Interviewer: The target is the addiction module toxin RelE, from Planctomycetota: MAYRVEIDRQALKVMAGLPNKIQRQIAERIDSLADDPFPPDAEQIKGQVDIRRIRSGDYRIAYTIRKNILCVLVLRIGDRKDFYRYFDR

The starting nanobody, numbered sequentially, is: DVQLVESGGGLVQAGGSLRLSCAASGFTFSDYYMYWGRQAPGKGREWVSGINKKGVTVAYASSVKGRFTISRDNAKNTLYLQMNNLKPEDTALYYCVKADGERGTFGGLNLVGGYWGQGTQVTVSS

Co-folded model of the target and the binder:
């Protein structure tokens, strides 16, 4: 069964400000989560047991998985330098 | 040559539901991101929801998240919007929108350059 993927509004705002080529690359990575939400480069964000991240070039994509309803929620998209600040502890 | 024909609008009481449909023709429907937009009386056009080519990745405006569900049937060239728990502020002309140019991404939130249908009226009475 494929997952449904939903992109949070804040992540959409970041994506909309990026060059078209970068947007397409990120969209392809996000779409692939529907078939496999656990790709090899997915890592848990330190201190965030339910949040994983994947990469697209210099960008990081944070998401969570609701297995019981087969849903992936994309929470944040950001440049590697600024990405982890959102998850500050 | 591109045609988008919306249907399913009407008058409904608050708390009610409607299902909008958009019949698409004149292009390869499955190659494009599709969107729903709306325009309330006296207001500008507003992006409501978007869906990727395969129908597996979706996004919603904050005002409709949890109440509206976008879907598509690529075999029937049809886009859908299920609207539940309707509110008077949902009153608007609802448009099916085809992404322009490069088949779209979710980056087209302002819908500039998209092809818009003629719309279907949704009126929610209090």

Designer: Every structure and outcome here is a computer prediction, with binding judged from a modelled interface rather than measured.

Interviewer: What does T to V at position 105, in the binder's CDR3, do?

Designer: The mutant ranks worse. Threonine hydrogen-bonds to target Q23, while valine, lacking a hydroxyl, only grazes target I7. Other contacts rearrange, and binder K65 loses its salt bridge to target E6. We keep threonine.

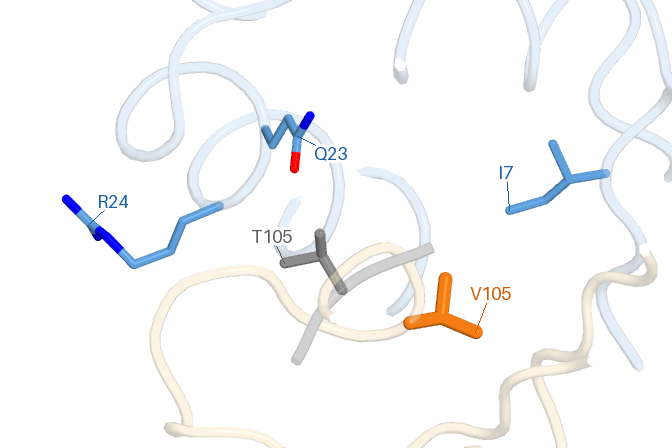
T to V at position 105 near target I7, Q23 and R24, with the old side chain gray, the new orange and target residues blue. These views use one predicted model apiece and draw its polar contacts as dashes; a bond that most other predictions lack is treated as absent in the text.

Interviewer: And F to W at position 106, next door?

Designer: The modelled interface improves. Phenylalanine rests against target I7 and L12, and tryptophan also reaches M15, probably covering this hydrophobic patch more fully. This mutant becomes the parent sequence.

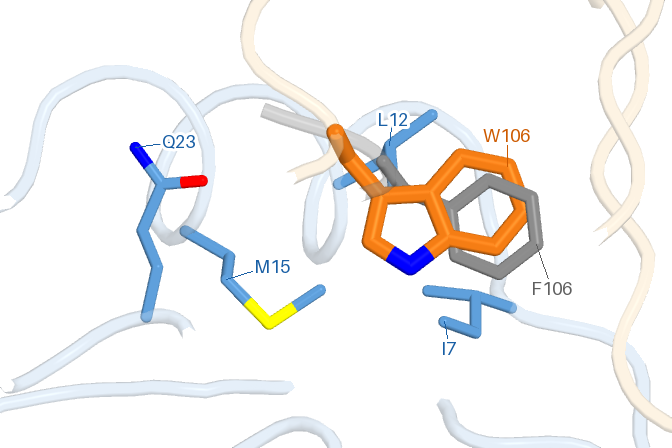
F to W at position 106, with target I7, L12, M15 and Q23.

Interviewer: What about G to D at position 55, in CDR2, with G to S at position 107?

Designer: That ranks far worse. Aspartate adds just a faint contact with target R4, and serine brushes target A16 as well as the Q23 that glycine skimmed. Contacts don't explain the drop, though either loop may need glycine's flexibility.

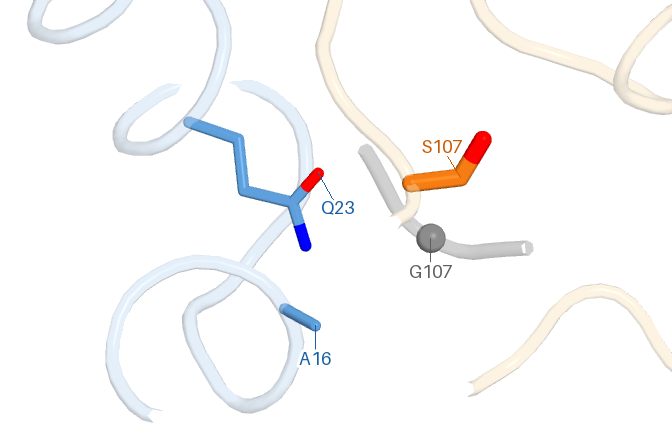
G to S at position 107, with target A16 and Q23.

Interviewer: T to N at position 57, in CDR2, plus G to Q at position 104?

Designer: The modelled interface deteriorates sharply, and the binder has no reliable placement. In the parent sequence, T57 nestles against target V5 and I7 and hydrogen-bonds to D31, while G104 skims target R24. Either change could be responsible.

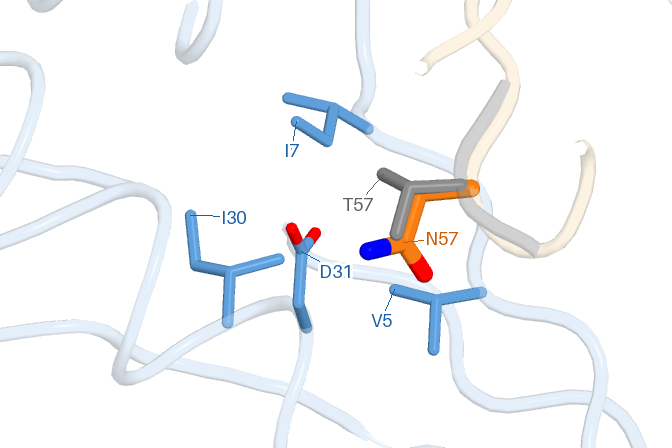
T to N at position 57, overlaid on the parent pose, with target V5, I7, I30 and D31.

Interviewer: G to A at position 104 and G to R at position 107?

Designer: Together they are predicted to weaken binding greatly. Alanine loses the light touch on target R24. Arginine trades target Q23 for a salt bridge with D31, but the binder shifts, perhaps upsetting the fit elsewhere.

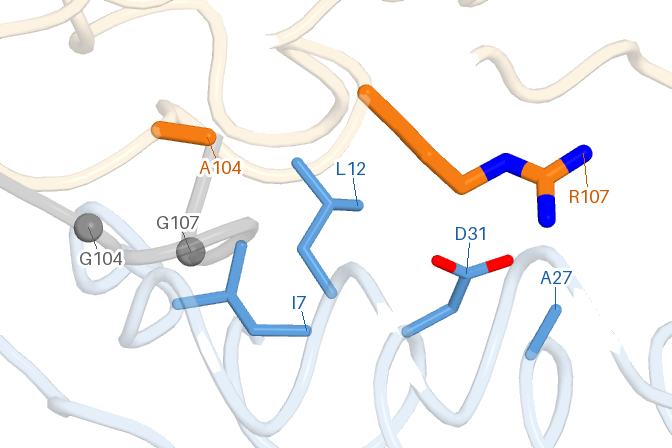
G to A at position 104 and G to R at position 107, with the old binder overlaid on the new pose near target I7, L12, A27 and D31.

Interviewer: How does V to D at position 56 fare?

Designer: It ranks far worse, with no dependable binding arrangement. This CDR2 valine pairs backbones with V5 in the target's strand and leans on target A34. A charge beside that nonpolar alanine is probably costly.

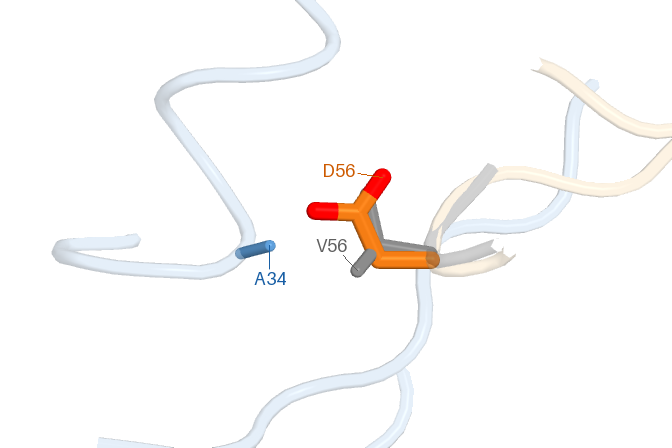
V to D at position 56, overlaid on the parent pose, with target A34.

Interviewer: And T to Y at position 57?

Designer: Predicted binding weakens severely, and the model cannot place the binder convincingly. A ring probably overfills the space threonine occupies among target V5, I7 and D31.

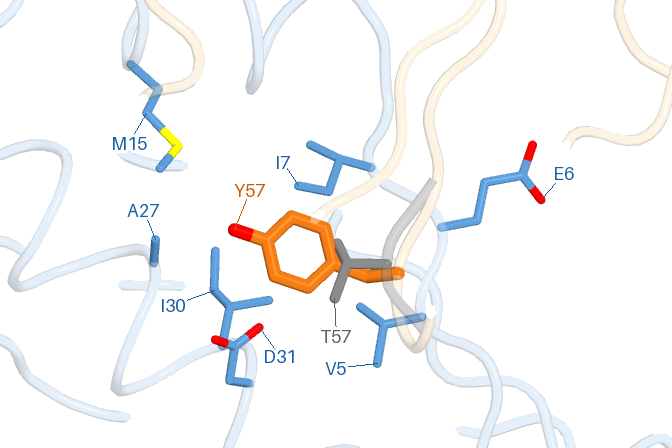
T to Y at position 57, with target V5, I7, I30 and D31.

Interviewer: T to W at position 57, with G to N at position 104?

Designer: This ranks far worse too, and the complex is again uncertain. Crowding at target V5 and I7 would fit the tyrosine result, although losing the glycine near target R24 may contribute.

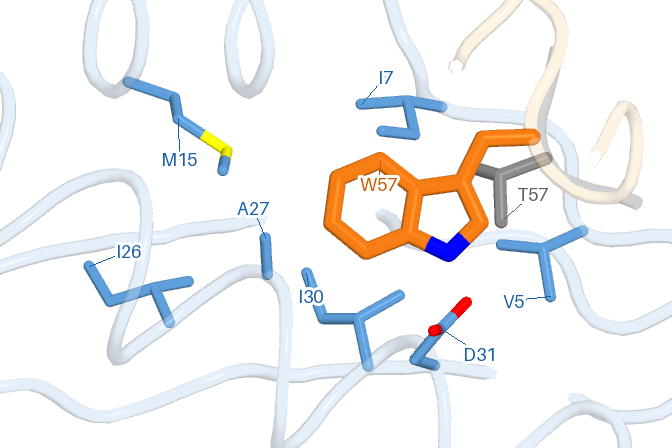
T to W at position 57, with target V5, I7, I30 and D31.

Interviewer: Y to N at position 33, in CDR1, and T to F at position 57?

Designer: The modelled interface deteriorates badly, leaving no trustworthy pose. Binder Y33 only brushes target A27 and D31, so I suspect the phenylalanine, which is bulky and cannot replace threonine's hydrogen bond. The pair doesn't prove that.

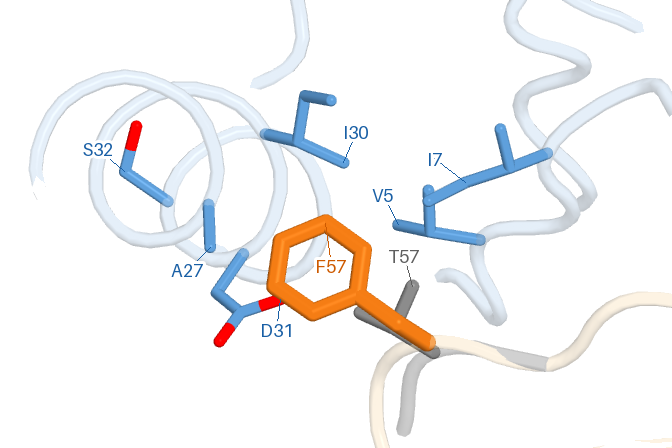
T to F at position 57, overlaid on the parent pose, with target V5, I7, I30 and D31.

Interviewer: Y to S at position 33, with T to S at position 105?

Designer: The mutant ranks worse. At 33, the light contacts with target A27 and D31 vanish. At 105, threonine's snug contact with target Q23 becomes a graze of Q23 and R24. Both serines may be too small.

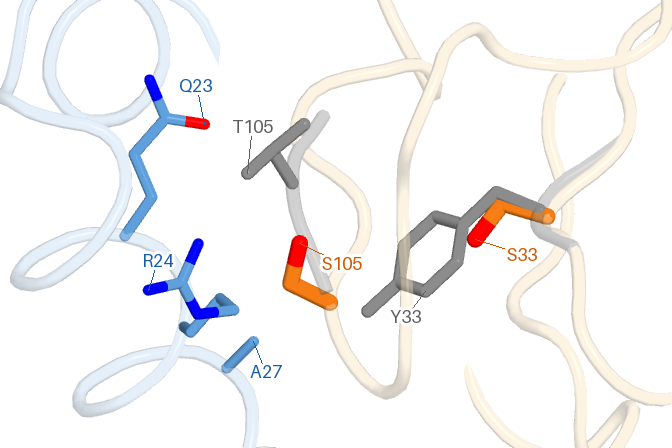
Y to S at position 33 and T to S at position 105, with the old binder overlaid on the new pose near target Q23, R24 and A27.

Interviewer: What happens with V to T at position 56?

Designer: It is predicted to strengthen binding. Threonine, uncharged and shaped like valine, preserves the backbone pairing with target V5 and the contact with A34. Binder Y60, in the framework, gains a hydrogen bond to target R4, which may help. The parent sequence now carries T56 and W106.

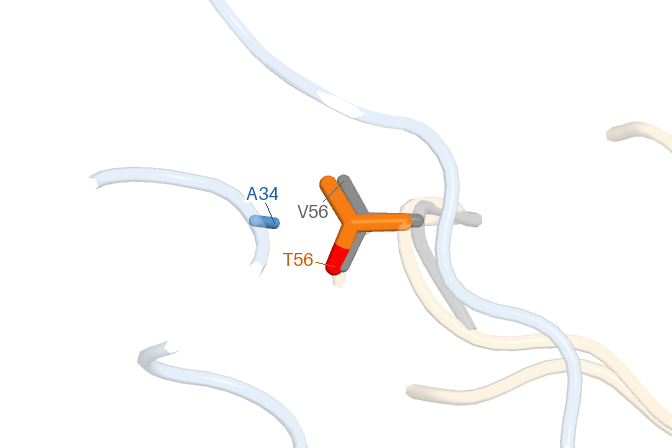
V to T at position 56, with target A34.

Interviewer: Then T to W at position 56?

Designer: That ranks worse, so threonine stays. Tryptophan keeps the same contacts with target V5 and A34, leaving the decline unexplained.

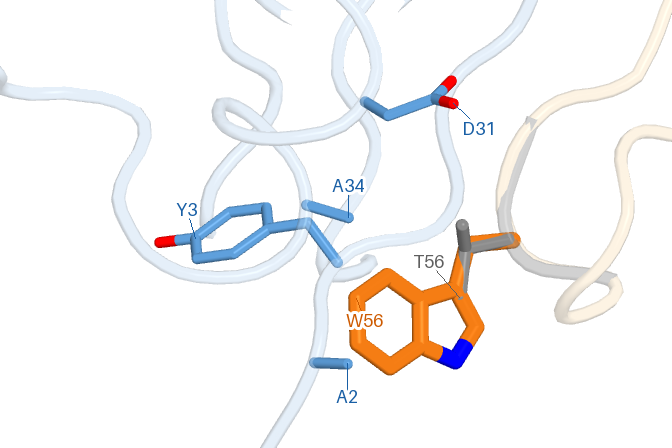
T to W at position 56, with target A2, Y3, D31 and A34.

Interviewer: A to Y at position 59, in CDR2?

Designer: The modelled interface deteriorates markedly. Alanine sits against target L12, and tyrosine reaches R9 too. But binder W47 loses target L12, and binder Y60 loses its bond to target R4, suggesting that the ring displaces its neighbors.

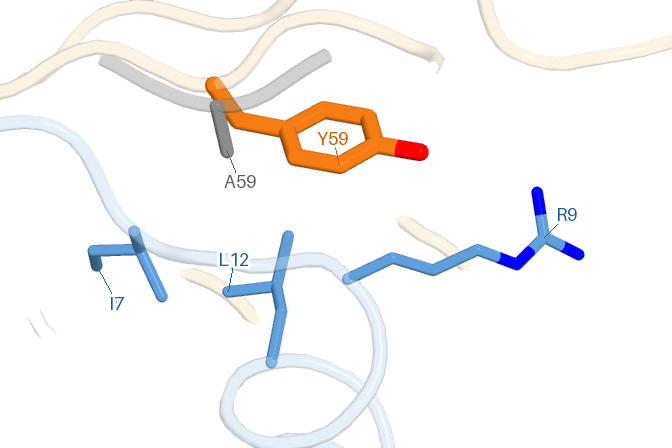
A to Y at position 59, with target I7, R9 and L12.

Interviewer: V to K at position 58, plus T to V at position 105?

Designer: They rank far worse, with no credible docking. Binder V58 pairs backbones with target V5 and I7 and lies against R4 and E6, where lysine may disturb the strand pairing. The change at 105, now beside target R24, already hurt on its own.

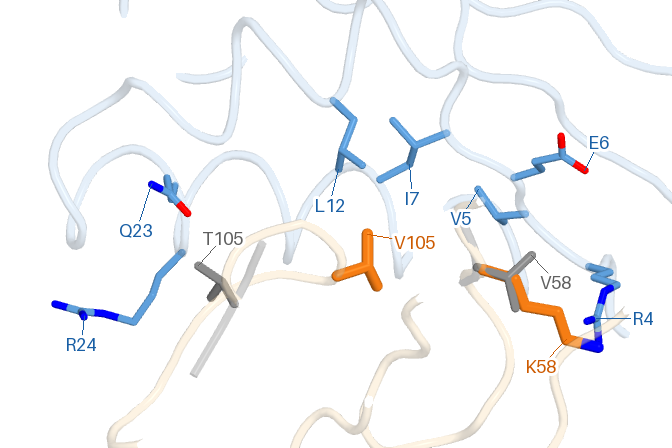
V to K at position 58 and T to V at position 105, overlaid on the parent pose, with target R4, E6, I7, Q23 and R24.

Interviewer: N to R at position 52 and A to I at position 59, both in CDR2?

Designer: Predicted binding is much weaker. Arginine replaces a hydrogen bond to target D31 with a salt bridge, and isoleucine touches target I7 as well as L12. Those apparent gains don't explain the result, though either larger residue might crowd the interface.

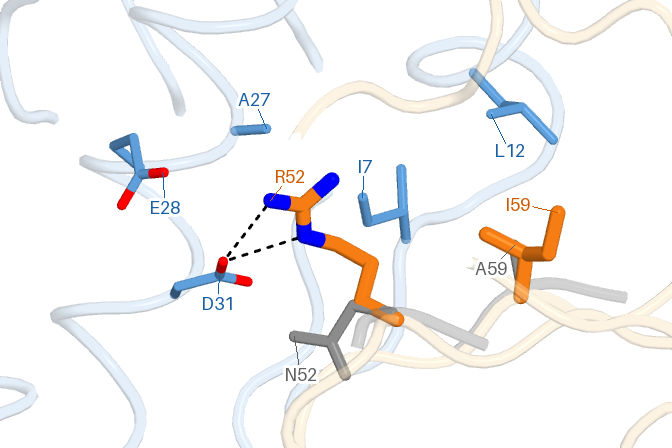
N to R at position 52 and A to I at position 59, with target I7, L12 and D31.

Interviewer: L to T at position 109, in CDR3?

Designer: It ranks far worse. Leucine covers L12 and A16 on a target helix, whereas threonine makes no lasting contact, probably being too short and polar. Binder T105 also leaves target R24, although binder S62 picks up target R9.

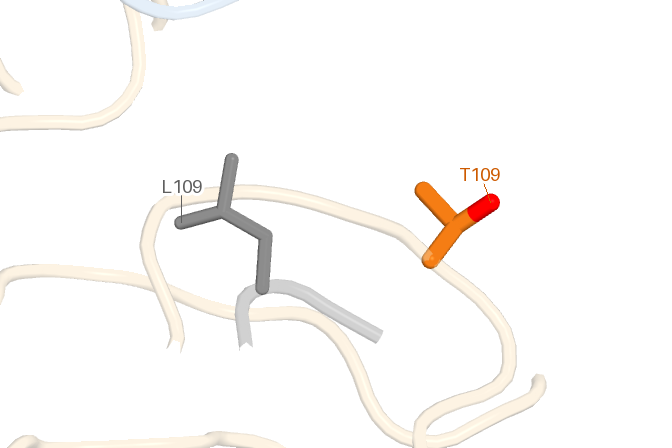
L to T at position 109, with the old binder overlaid on the new pose and no target residue near enough to draw.

Interviewer: E to R at position 102, also in CDR3, with L to F at position 109?

Designer: The modelled interface improves, and both changes join the parent sequence. Glutamate only skims target N20 and R24, while arginine makes a backbone hydrogen bond to R24. Phenylalanine keeps target L12 and A16 and adds M15 and Q23. Broader hydrophobic coverage is a plausible reason, but the credit can't be divided.

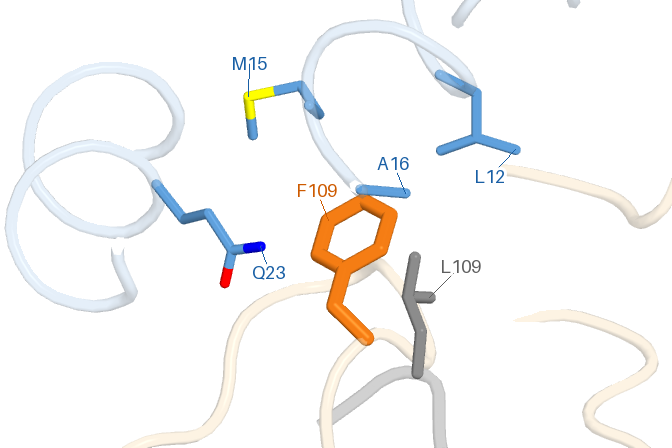
L to F at position 109, with the old binder overlaid on the new pose near target L12, M15, A16 and Q23.

Interviewer: And R to P at position 103?

Designer: That ranks worse, so arginine stays. It lies against target N20 and hydrogen-bonds to it through the backbone. Proline loses both interactions and may distort the loop. Elsewhere, binder K65 gains a salt bridge to target E6, but binder K54 loses one to target D35.

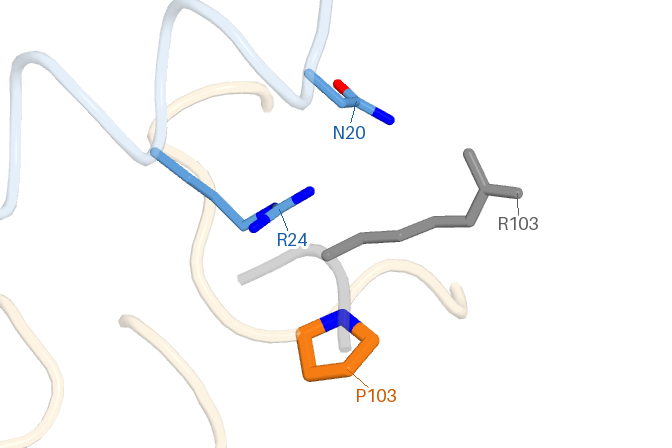
R to P at position 103, with target N20 and R24.

Interviewer: Which design ranks best overall?

Designer: The one carrying T56, R102, W106 and F109. It ranks far better than the start, with a confidently predicted interface: DVQLVESGGGLVQAGGSLRLSCAASGFTFSDYYMYWGRQAPGKGREWVSGINKKGTTVAYASSVKGRFTISRDNAKNTLYLQMNNLKPEDTALYYCVKADGRRGTWGGFNLVGGYWGQGTQVTVSS

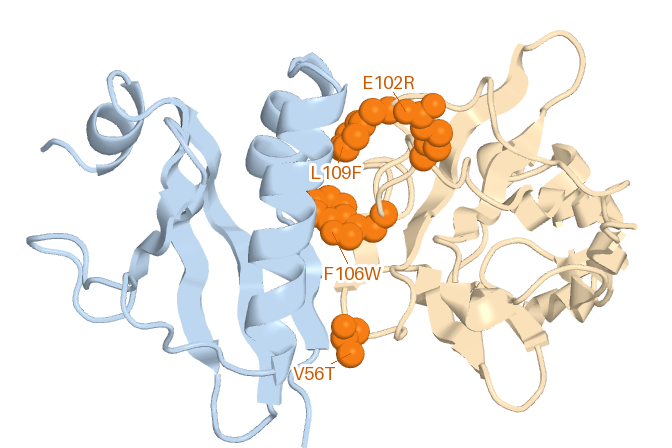
The final complex, target pale blue and binder pale orange, with side chains that differ from the start as orange spheres.

Interviewer: What does this target want from a binder?

Designer: The predictions favor CDR2 pairing with the target strand from R4 to I7, using compact, uncharged residues: threonine at 56 and 57, valine at 58 and alanine at 59. Target D31 takes hydrogen bonds from binder Y33, N52, T57 and W106.

In CDR3, they favor large hydrophobic side chains at 106 and 109, covering the target patch around L12 and M15. Binder R102, R103 and T105 line the target helix running from N20 through A27.

They disfavor aspartate at 56, aromatic rings at 56, 57 or 59, valine at 105, proline at 103 and a small polar residue at 109. The glycines at 55, 104 and 107 look safest left alone, though they were only changed in pairs of substitutions. Neither mutant that places an arginine against target D31 improves, so the predictions favor preserving the fit over simply adding a salt bridge.